# Side-chain swaps in a nanobody against an Actinomycetes DNA-binding protein

The target was a DNA-binding protein from Actinomycetes, possibly a single domain of it.

Target sequence: MSKSLSTGQLSERWERSPRWIAEQAKAGAIPGAWKLGHLWRFLEADIEAHELAQAVGSNIFELSDQAQRRRTA

Starting nanobody, numbered sequentially rather than by an antibody scheme: QVQLQESGGGLVQAGGSLRLSCAASGITISTQYAAWYRQTPGKQRERIAIISTLGQTAYVDSVKGRFTISRDDAKNTMYLQMNSLIPEDTAVYYCNLERYVLSSSPSFWGRGTQVTVSS

In silico complex, binder last:
């Protein structure tokens, strides 16, 4: 069946705080978000589609861009 | 150790077709986002096609409708079918695997294969 991610799993995946993820989900900004009780769940297929739409772009030098995407602790 | 080996590049006339292959070892490609990049001299490497772990695909506009990314999980190999080639497609093509695309996850690269499209 369809897999889903927790807020913590998406937080680690996108390198954003769990609070930011929850705020974006509440605002309707994350496709495939739904509530199981008071916890957010995110359908993996919708997350992947969202990521793909943002991943193709004009110009990426991956080593440089990946280093810059890393968050400071 | 992870190794990616591209093959299938070469010289082709405009309007022609090529199929690039990228065989992976030391990593299972179906657990990764897989992508083809290309680079011309003096320019940064561009991600032109990507396939998700669930098989969803996306392309930059300049290749959409002409190029098709695919993968064969049983052979642990991904492909780029390139049709209706034009001289502007001349570049070194690289295969790439990474766990996630919007993060600093580890990225693995092939050595690249030259594609040259003559008019």
């Amino acid at each position: 069946m369809s897999k889903s991610l927790s807020t913590g799993q998406l937080s680690e995946r996108w390198e954003r705080s769990p609070r930011w993820i929850a705020e974006q989900a509440k605002a309707g900004a994350i496709p495939g978000a739904w509530k199981l009780g008071h916890l957010w769940r995110f359908l993996e297929a919708d997350i992947e589609a969202h990521e793909l739409a943002q991943a193709v772009g004009s110009n990426i030098f991956e080593l440089s861009d990946q280093a810059q995407r890393r968050r400071t602790a | 150790q992870v190794q990616l080996q591209e093959s299938g590049g070469g010289l082709v006339q405009a309007g022609g077709s090529l199929r690039l292959s990228c065989a992976a070892s030391g990593i299972t490609i179906s657990t990764q986002y897989a992508a083809w990049y290309r680079q011309t001299p003096g320019k940064q490497r561009e991600r032109i096609a990507i396939i998700s772990t669930l098989g969803q695909t996306a392309y930059v506009d300049s290749v959409k409708g002409r190029f098709t990314i695919s993968r064969d999980d049983a052979k642990n190999t991904m492909y780029l079918q390139m049709n209706s080639l034009i001289p502007e497609d001349t570049a070194v093509y690289y295969c790439n695997l990474e766990r996630y695309v919007l993060s600093s996850s580890p990225s693995f690269w092939g050595r690249g294969t030259q594609v040259t499209v003559s008019s």

All structures and binding effects described here were computed, and none was measured.

## 1. Tyr33His

Relative to the starting parent sequence, Tyr33His weakened the predicted association with the target. Tyr33, in the binder's CDR1, had hydrogen-bonded to target Arg13 and Glu51 while resting against Glu48 and Leu52. The variant could not be placed reliably on the target. Histidine can also donate and accept hydrogen bonds, but may have been too short to reach both partners.

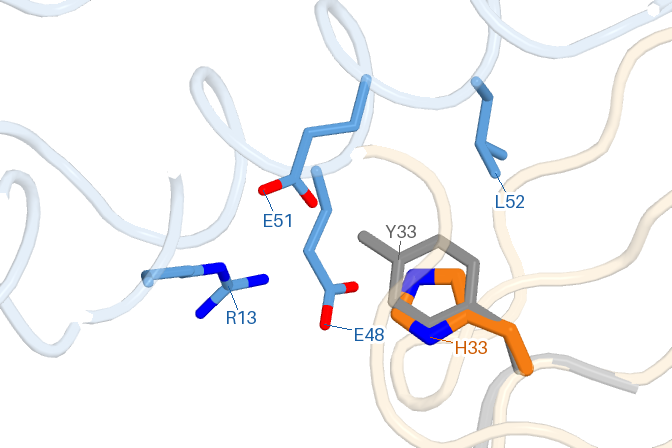
Tyr33His beside target Arg13, Glu48, Glu51 and Leu52, with the old side chain in gray, the new one in orange and target residues in blue. These views use one predicted model apiece and draw its polar contacts as dashes; the text goes by what most predictions agree on, which may be fewer bonds.

## 2. Tyr33Asn/Ser105Gln

Tyr33Asn/Ser105Gln was computed to be a probable impairment of binding, and no dependable complex emerged. Asparagine lacks the ring and reach with which the binder's Tyr33 had engaged target Arg13, Glu51 and Leu52. Ser105, in CDR3, had made no consistent contact, so position 33 was the likelier cause, although the swaps were not separated.

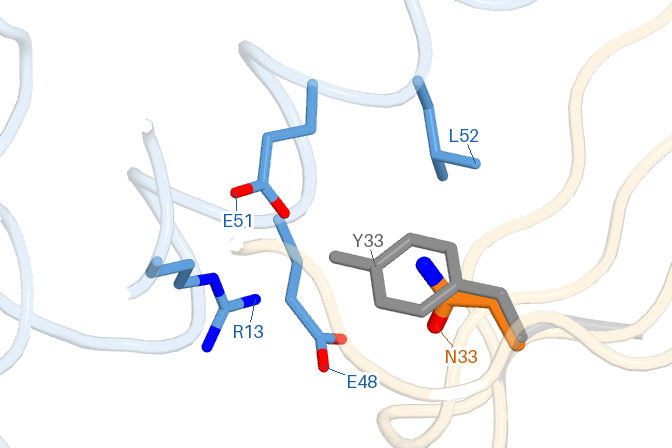
Tyr33Asn, with the variant laid onto the parent's pose, near target Arg13, Glu48, Glu51 and Leu52.

## 3. Leu54Gly

When the binder took on Leu54Gly, the result was essentially no change in predicted binding. Leu54, in CDR2, had lain against target Glu44, Ala45 and Glu48, and its backbone had hydrogen-bonded to Glu48. Glycine only grazed Glu48, the pose moved, and the binder's Tyr33 lost its contact with that glutamate. The contacts did not explain why these losses were tolerated. The parent sequence was kept.

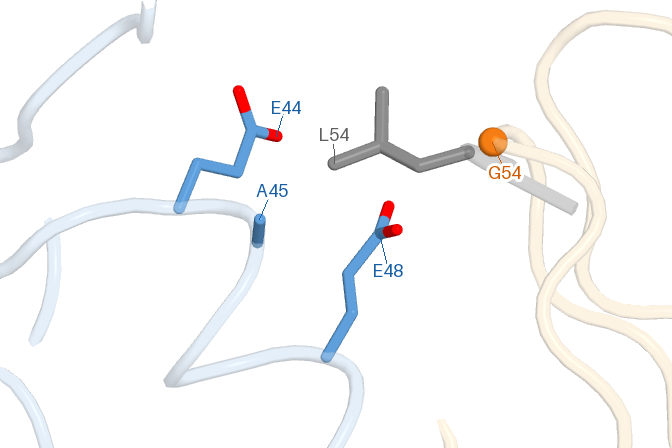
Leu54Gly beside target Glu44, Ala45 and Glu48.

## 4. Tyr100Asp/Val101Lys

With Tyr100Asp/Val101Lys in place, modelled binding was weaker than for the parent sequence, and the binder's position became uncertain. In CDR3, Tyr100 had leaned on target Arg13, and Val101 on Glu51 and Ala55. The new charges looked complementary to Arg13 and Glu51, but may not have repaid the loss of nonpolar contact and the cost of shedding water. Neither swap could be blamed individually.

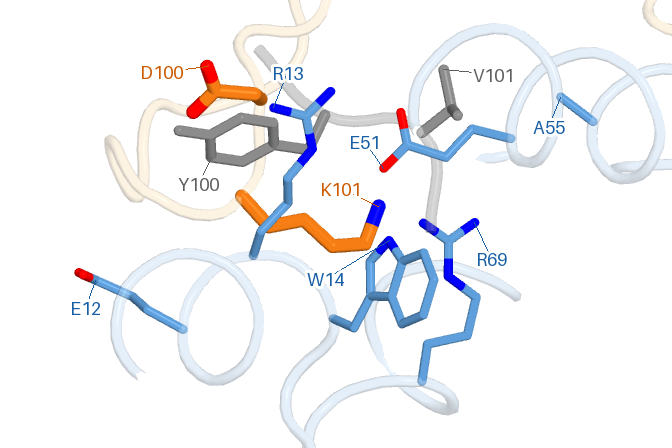
Tyr100Asp/Val101Lys, with the variant laid onto the parent's pose, near target Glu12, Arg13, Trp14, Glu51, Ala55 and Arg69.

## 5. Tyr59Trp

Tyr59Trp, in the binder's CDR2, had a neutral influence on predicted binding. Tyrosine had only brushed target Val56, and tryptophan did the same despite a shift in pose. This position appeared too peripheral for a larger ring to gain useful contact, and the swap was not retained.

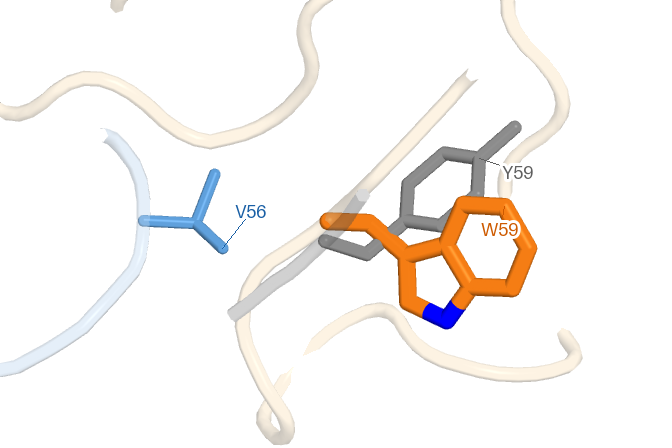
Tyr59Trp beside target Val56.

## 6. Tyr100Phe

When Tyr100Phe was made in the binder, computed binding stayed about level. The pose shifted, but phenylalanine lay against target Arg13 as tyrosine had. Aromatic faces pair well with arginine's flat, positively charged group, and the result suggested that the hydroxyl contributed little. The parent sequence kept Tyr100.

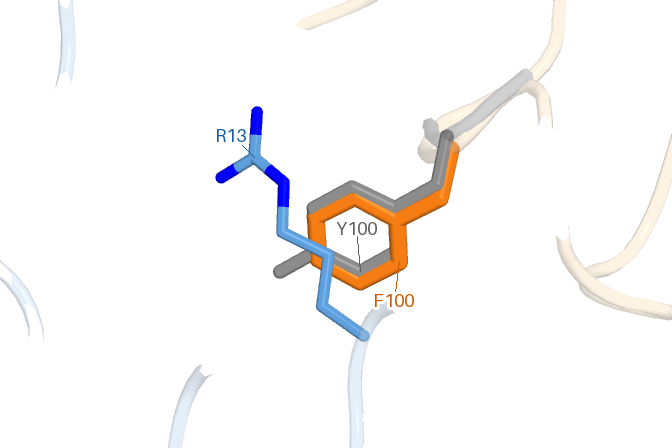
Tyr100Phe beside target Arg13.

## 7. Ser52Leu/Ser107Ala

Relative to the parent sequence, Ser52Leu/Ser107Ala weakened the modelled association and left no credible binding pose. The binder's Ser52, in CDR2, had hydrogen-bonded to target Glu48 and sat against both Glu48 and Leu52. Leucine could not supply that bond and may have crowded the site. Ser107, in CDR3, had no lasting contact, but a contribution from its swap could not be excluded.

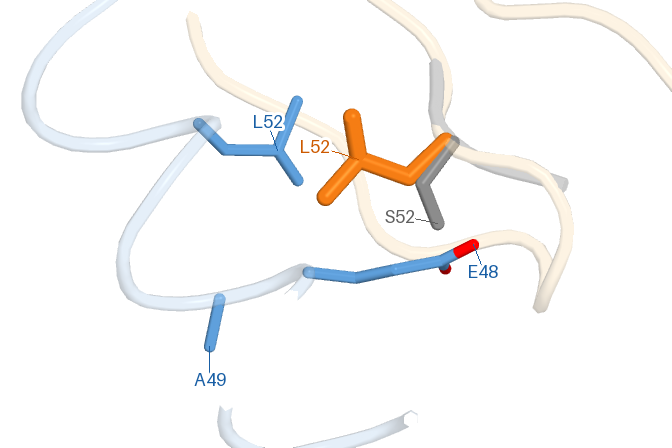
Ser52Leu, with the variant laid onto the parent's pose, near target Glu48, Ala49 and Leu52.

## 8. Tyr33Leu/Ser104Asn

Tyr33Leu/Ser104Asn was a probable impairment according to the prediction, which settled on no clear arrangement. Leucine could not reproduce the hydrogen bonds from the binder's Tyr33 to target Arg13 and Glu51. In CDR3, Ser104 had bonded to target Glu15, a loop residue, through both backbone and side chain, a geometry that the longer asparagine might have disturbed. Either swap could have been responsible.

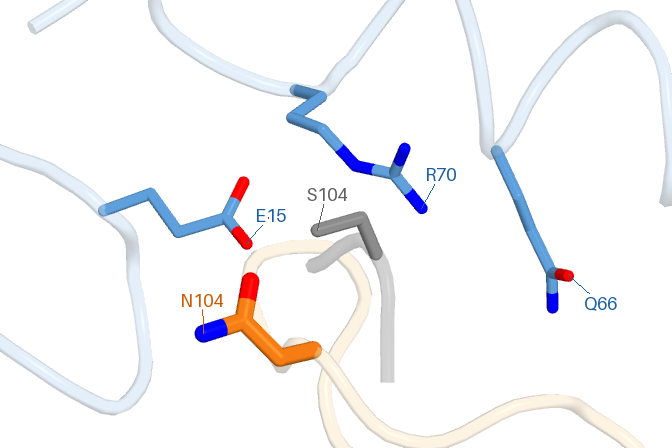
Ser104Asn, with the variant laid onto the parent's pose, near target Glu15, Gln66 and Arg70.

## 9. Thr53Pro/Thr57Ser

When the binder took on Thr53Pro/Thr57Ser, the result was a large improvement in predicted binding, and this variant became the parent sequence. Both swaps lay in CDR2. Thr53 had hydrogen-bonded to target Glu48, which proline merely skimmed, while serine at 57 touched target Leu52 as lightly as threonine had. The pose moved, and the binder's Tyr33 no longer rested on Glu48.

These contacts did not account for the gain. Proline restricts the backbone and may have held CDR2 in a suitable shape, but the comparison could not apportion credit between the swaps.

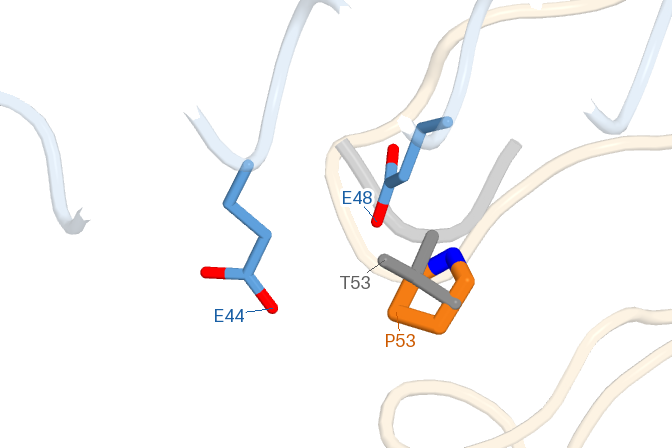
Thr53Pro beside target Glu44 and Glu48.

## 10. Ile50Leu

With Ile50Leu in place, predicted binding was about the same as for the new parent sequence. Ile50, in the binder's CDR2, had pressed against target Leu52. Leucine kept that contact and also reached Ala55 in a shifted pose. Either hydrophobic isomer seemed to suit this nonpolar patch, and isoleucine was retained.

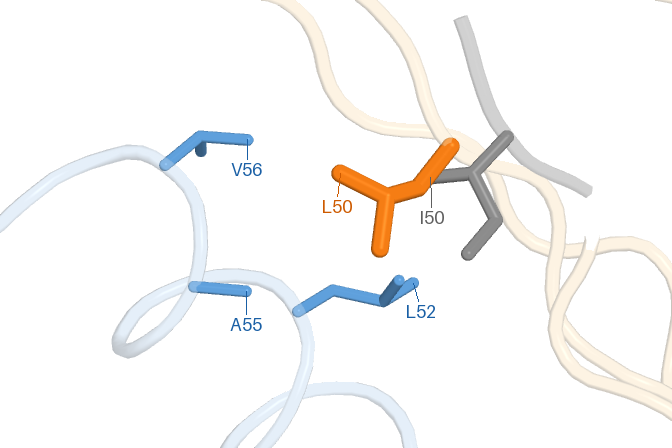
Ile50Leu beside target Leu52, Ala55 and Val56.

## 11. Leu54Pro

Leu54Pro, within the binder's CDR2, strongly disfavored modelled binding, and no trustworthy pose was obtained. Leucine had covered target Glu44, Ala45 and Glu48 and made a backbone hydrogen bond to Glu48. Proline has no amide hydrogen to donate and, directly after Pro53, may have distorted the loop. Because glycine had been tolerated in the earlier parent sequence, backbone shape was a likelier explanation than lost contacts alone.

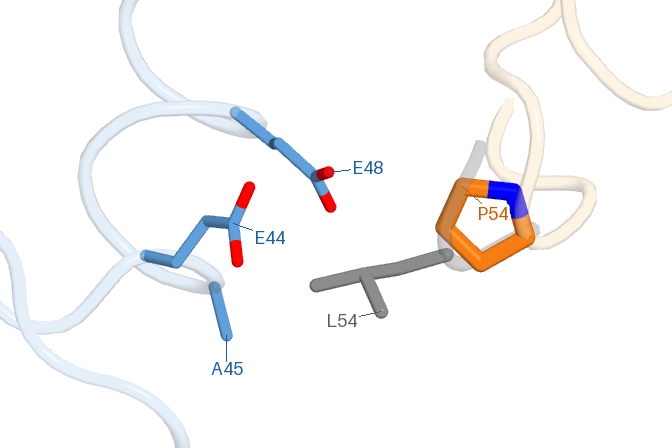
Leu54Pro beside target Glu44, Ala45 and Glu48.

## 12. Leu54Ala/Ser57Leu

When Leu54Ala/Ser57Leu was made, computed binding fell sharply and the complex became poorly defined. Alanine shortened the binder side chain that had met target Glu44, Ala45 and Glu48, while leucine added bulk where Ser57 had just skirted target Leu52. The earlier tolerance of Gly54 cast suspicion on position 57. However, the parent sequence had since changed, and Leu54 might have mattered more in the new pose.

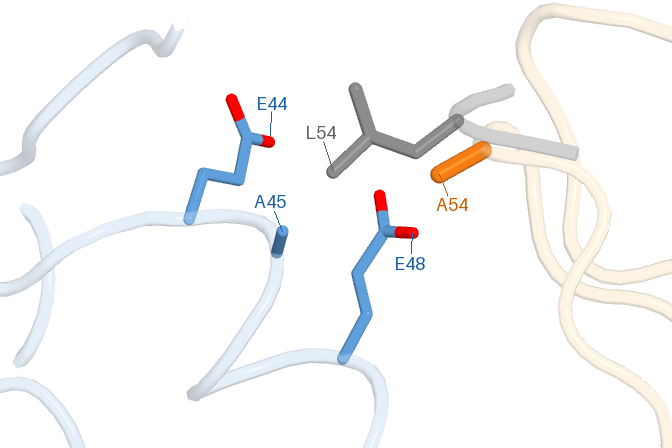
Leu54Ala beside target Glu44, Ala45 and Glu48.

## 13. Pro53Gly

Relative to the parent sequence, Pro53Gly weakened the predicted association. Both binder residues made only glancing contact with target Glu48, so direct interactions did not explain the difference. Glycine allows far more backbone motion than proline, which supported the inference that Pro53 helped by constraining CDR2. Proline was kept.

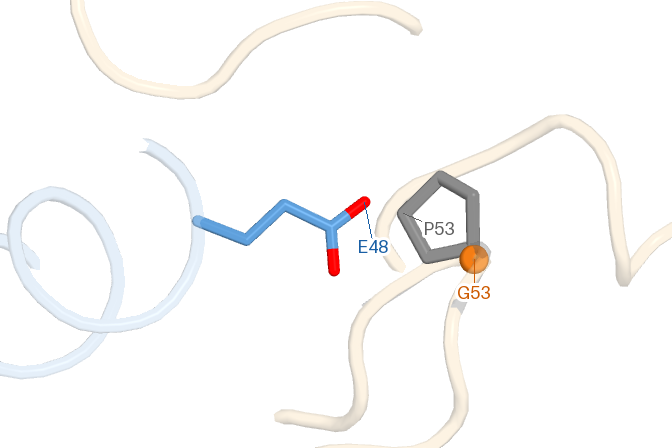
Pro53Gly beside target Glu48.

## 14. Glu98Val

Glu98Val was computed to be a probable improvement in binding, and it was carried into the parent sequence. Neither glutamate nor valine at this CDR3 position contacted the target consistently, so the effect was presumably indirect. Removing a negative charge may have eased repulsion from the target's glutamate-rich face, or the β-branched valine may have steadied the base of the loop.

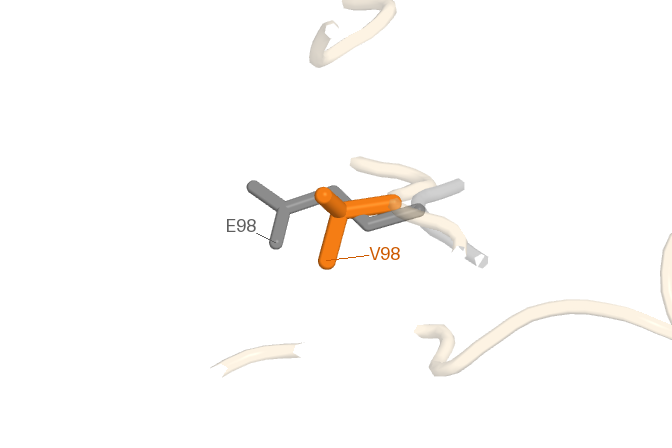
Glu98Val, with no target residue close enough to be drawn.

## 15. Tyr33Arg

When the binder took on Tyr33Arg, the result was a large loss of predicted binding, with no well-supported pose. In the parent sequence, Tyr33 still hydrogen-bonded to target Arg13 and Glu51 and rested on Leu52. Arginine might have paired with Glu51, but would also have brought a like charge toward Arg13. Together with the histidine, asparagine and leucine variants, this suggested a need for tyrosine's long, rigid ring and neutral hydroxyl.

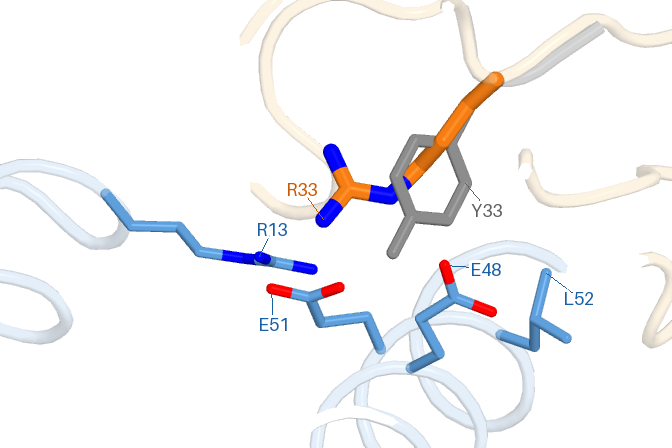
Tyr33Arg, with the variant laid onto the parent's pose, near target Arg13, Glu48, Glu51 and Leu52.

## 16. Leu54Arg/Leu102Arg

With Leu54Arg/Leu102Arg in place, modelled binding was much weaker than for the parent sequence. Arg54 formed salt bridges with target Glu44 and Glu48 and lay against Ala45 and Glu48, but lacked leucine's backbone hydrogen bond. In CDR3, Leu102 had contacted target Trp14, Glu51 and Gln54, whereas arginine kept only Trp14.

The pose also shifted, and the binder's Gln56 lost its hydrogen bonds to target Glu48 and the Ala45 backbone. The new salt bridges apparently could not offset these losses, although the share of each swap remained unknown.

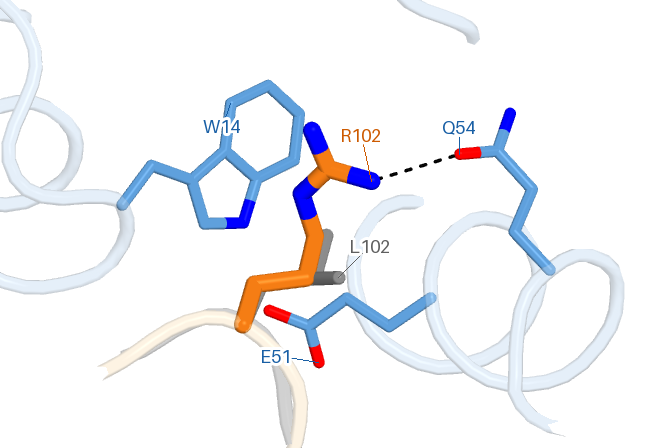
Leu102Arg, with the parent binder laid onto the variant's pose, near target Trp14, Glu51 and Gln54.

## 17. Ile50Asp

Ile50Asp, within the binder's CDR2, strongly disfavored predicted binding, and the variant found no convincing placement. Isoleucine had sat against target Leu52. Aspartate would have set a charge against this nonpolar surface, on an already acidic face. Since leucine had been tolerated here, the position appeared to need hydrophobic character more than one exact shape.

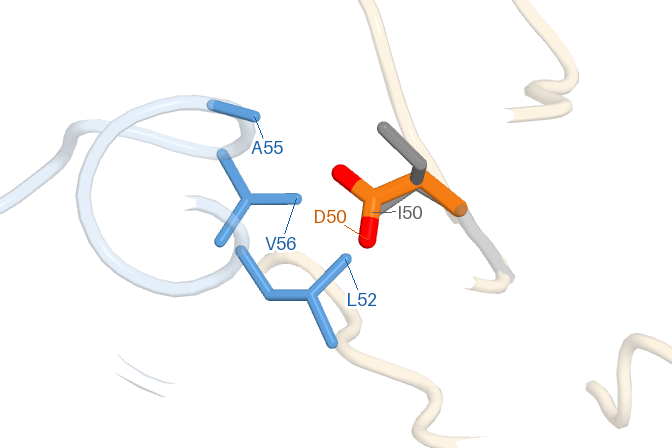
Ile50Asp, with the variant laid onto the parent's pose, near target Leu52, Ala55 and Val56.

## The resulting design and the target's preferences

The best design carried Thr53Pro/Thr57Ser/Glu98Val. Its predicted binding was far better than that of the starting nanobody, and its interface was modelled with moderate confidence.

Final sequence: QVQLQESGGGLVQAGGSLRLSCAASGITISTQYAAWYRQTPGKQRERIAIISPLGQSAYVDSVKGRFTISRDDAKNTMYLQMNSLIPEDTAVYYCNLVRYVLSSSPSFWGRGTQVTVSS

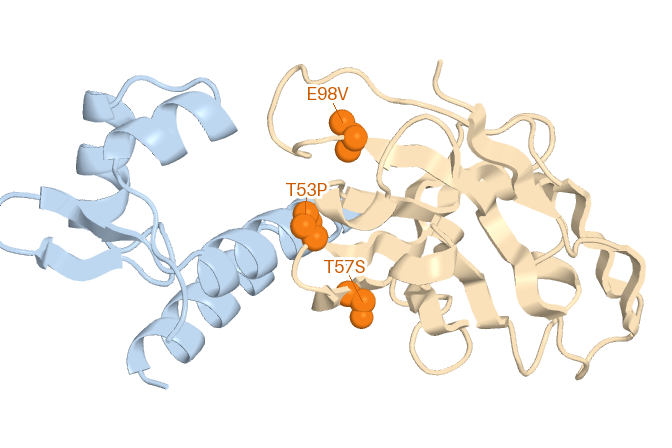
The whole final complex, with the target in pale blue, the binder in pale orange and side chains that differ from the start as orange spheres.

On this largely helical site, the predictions favored tyrosine at binder position 33, bridging target Arg13 and Glu51. They also favored a hydrophobic residue at 50 against target Leu52, and were equally accepting of tyrosine or phenylalanine at 100 against Arg13.

Less firmly, since the evidence came from paired swaps, they favored small hydroxyl side chains at 52 and 104, bonding to target Glu48 and Glu15, and nonpolar ones at 101 and 102, near Glu51. Binder Leu54 and Gln56 held target Ala45 and Glu48, although glycine had sufficed at 54 in the starting design. Framework Arg47, which bonded to the target's Ala55 backbone, was never varied, nor were the contacting binder residues Gln56, Ala58 and Ser103.

The predicted gains came from positions with little or no contact in the final complex: proline at 53 together with serine at 57, and valine in place of glutamate at 98. The predictions argued against replacing Tyr33, loosening CDR2 with glycine at 53, placing proline at 54, or exchanging nonpolar contacts for charged side chains, even where an opposite charge on the target lay close by.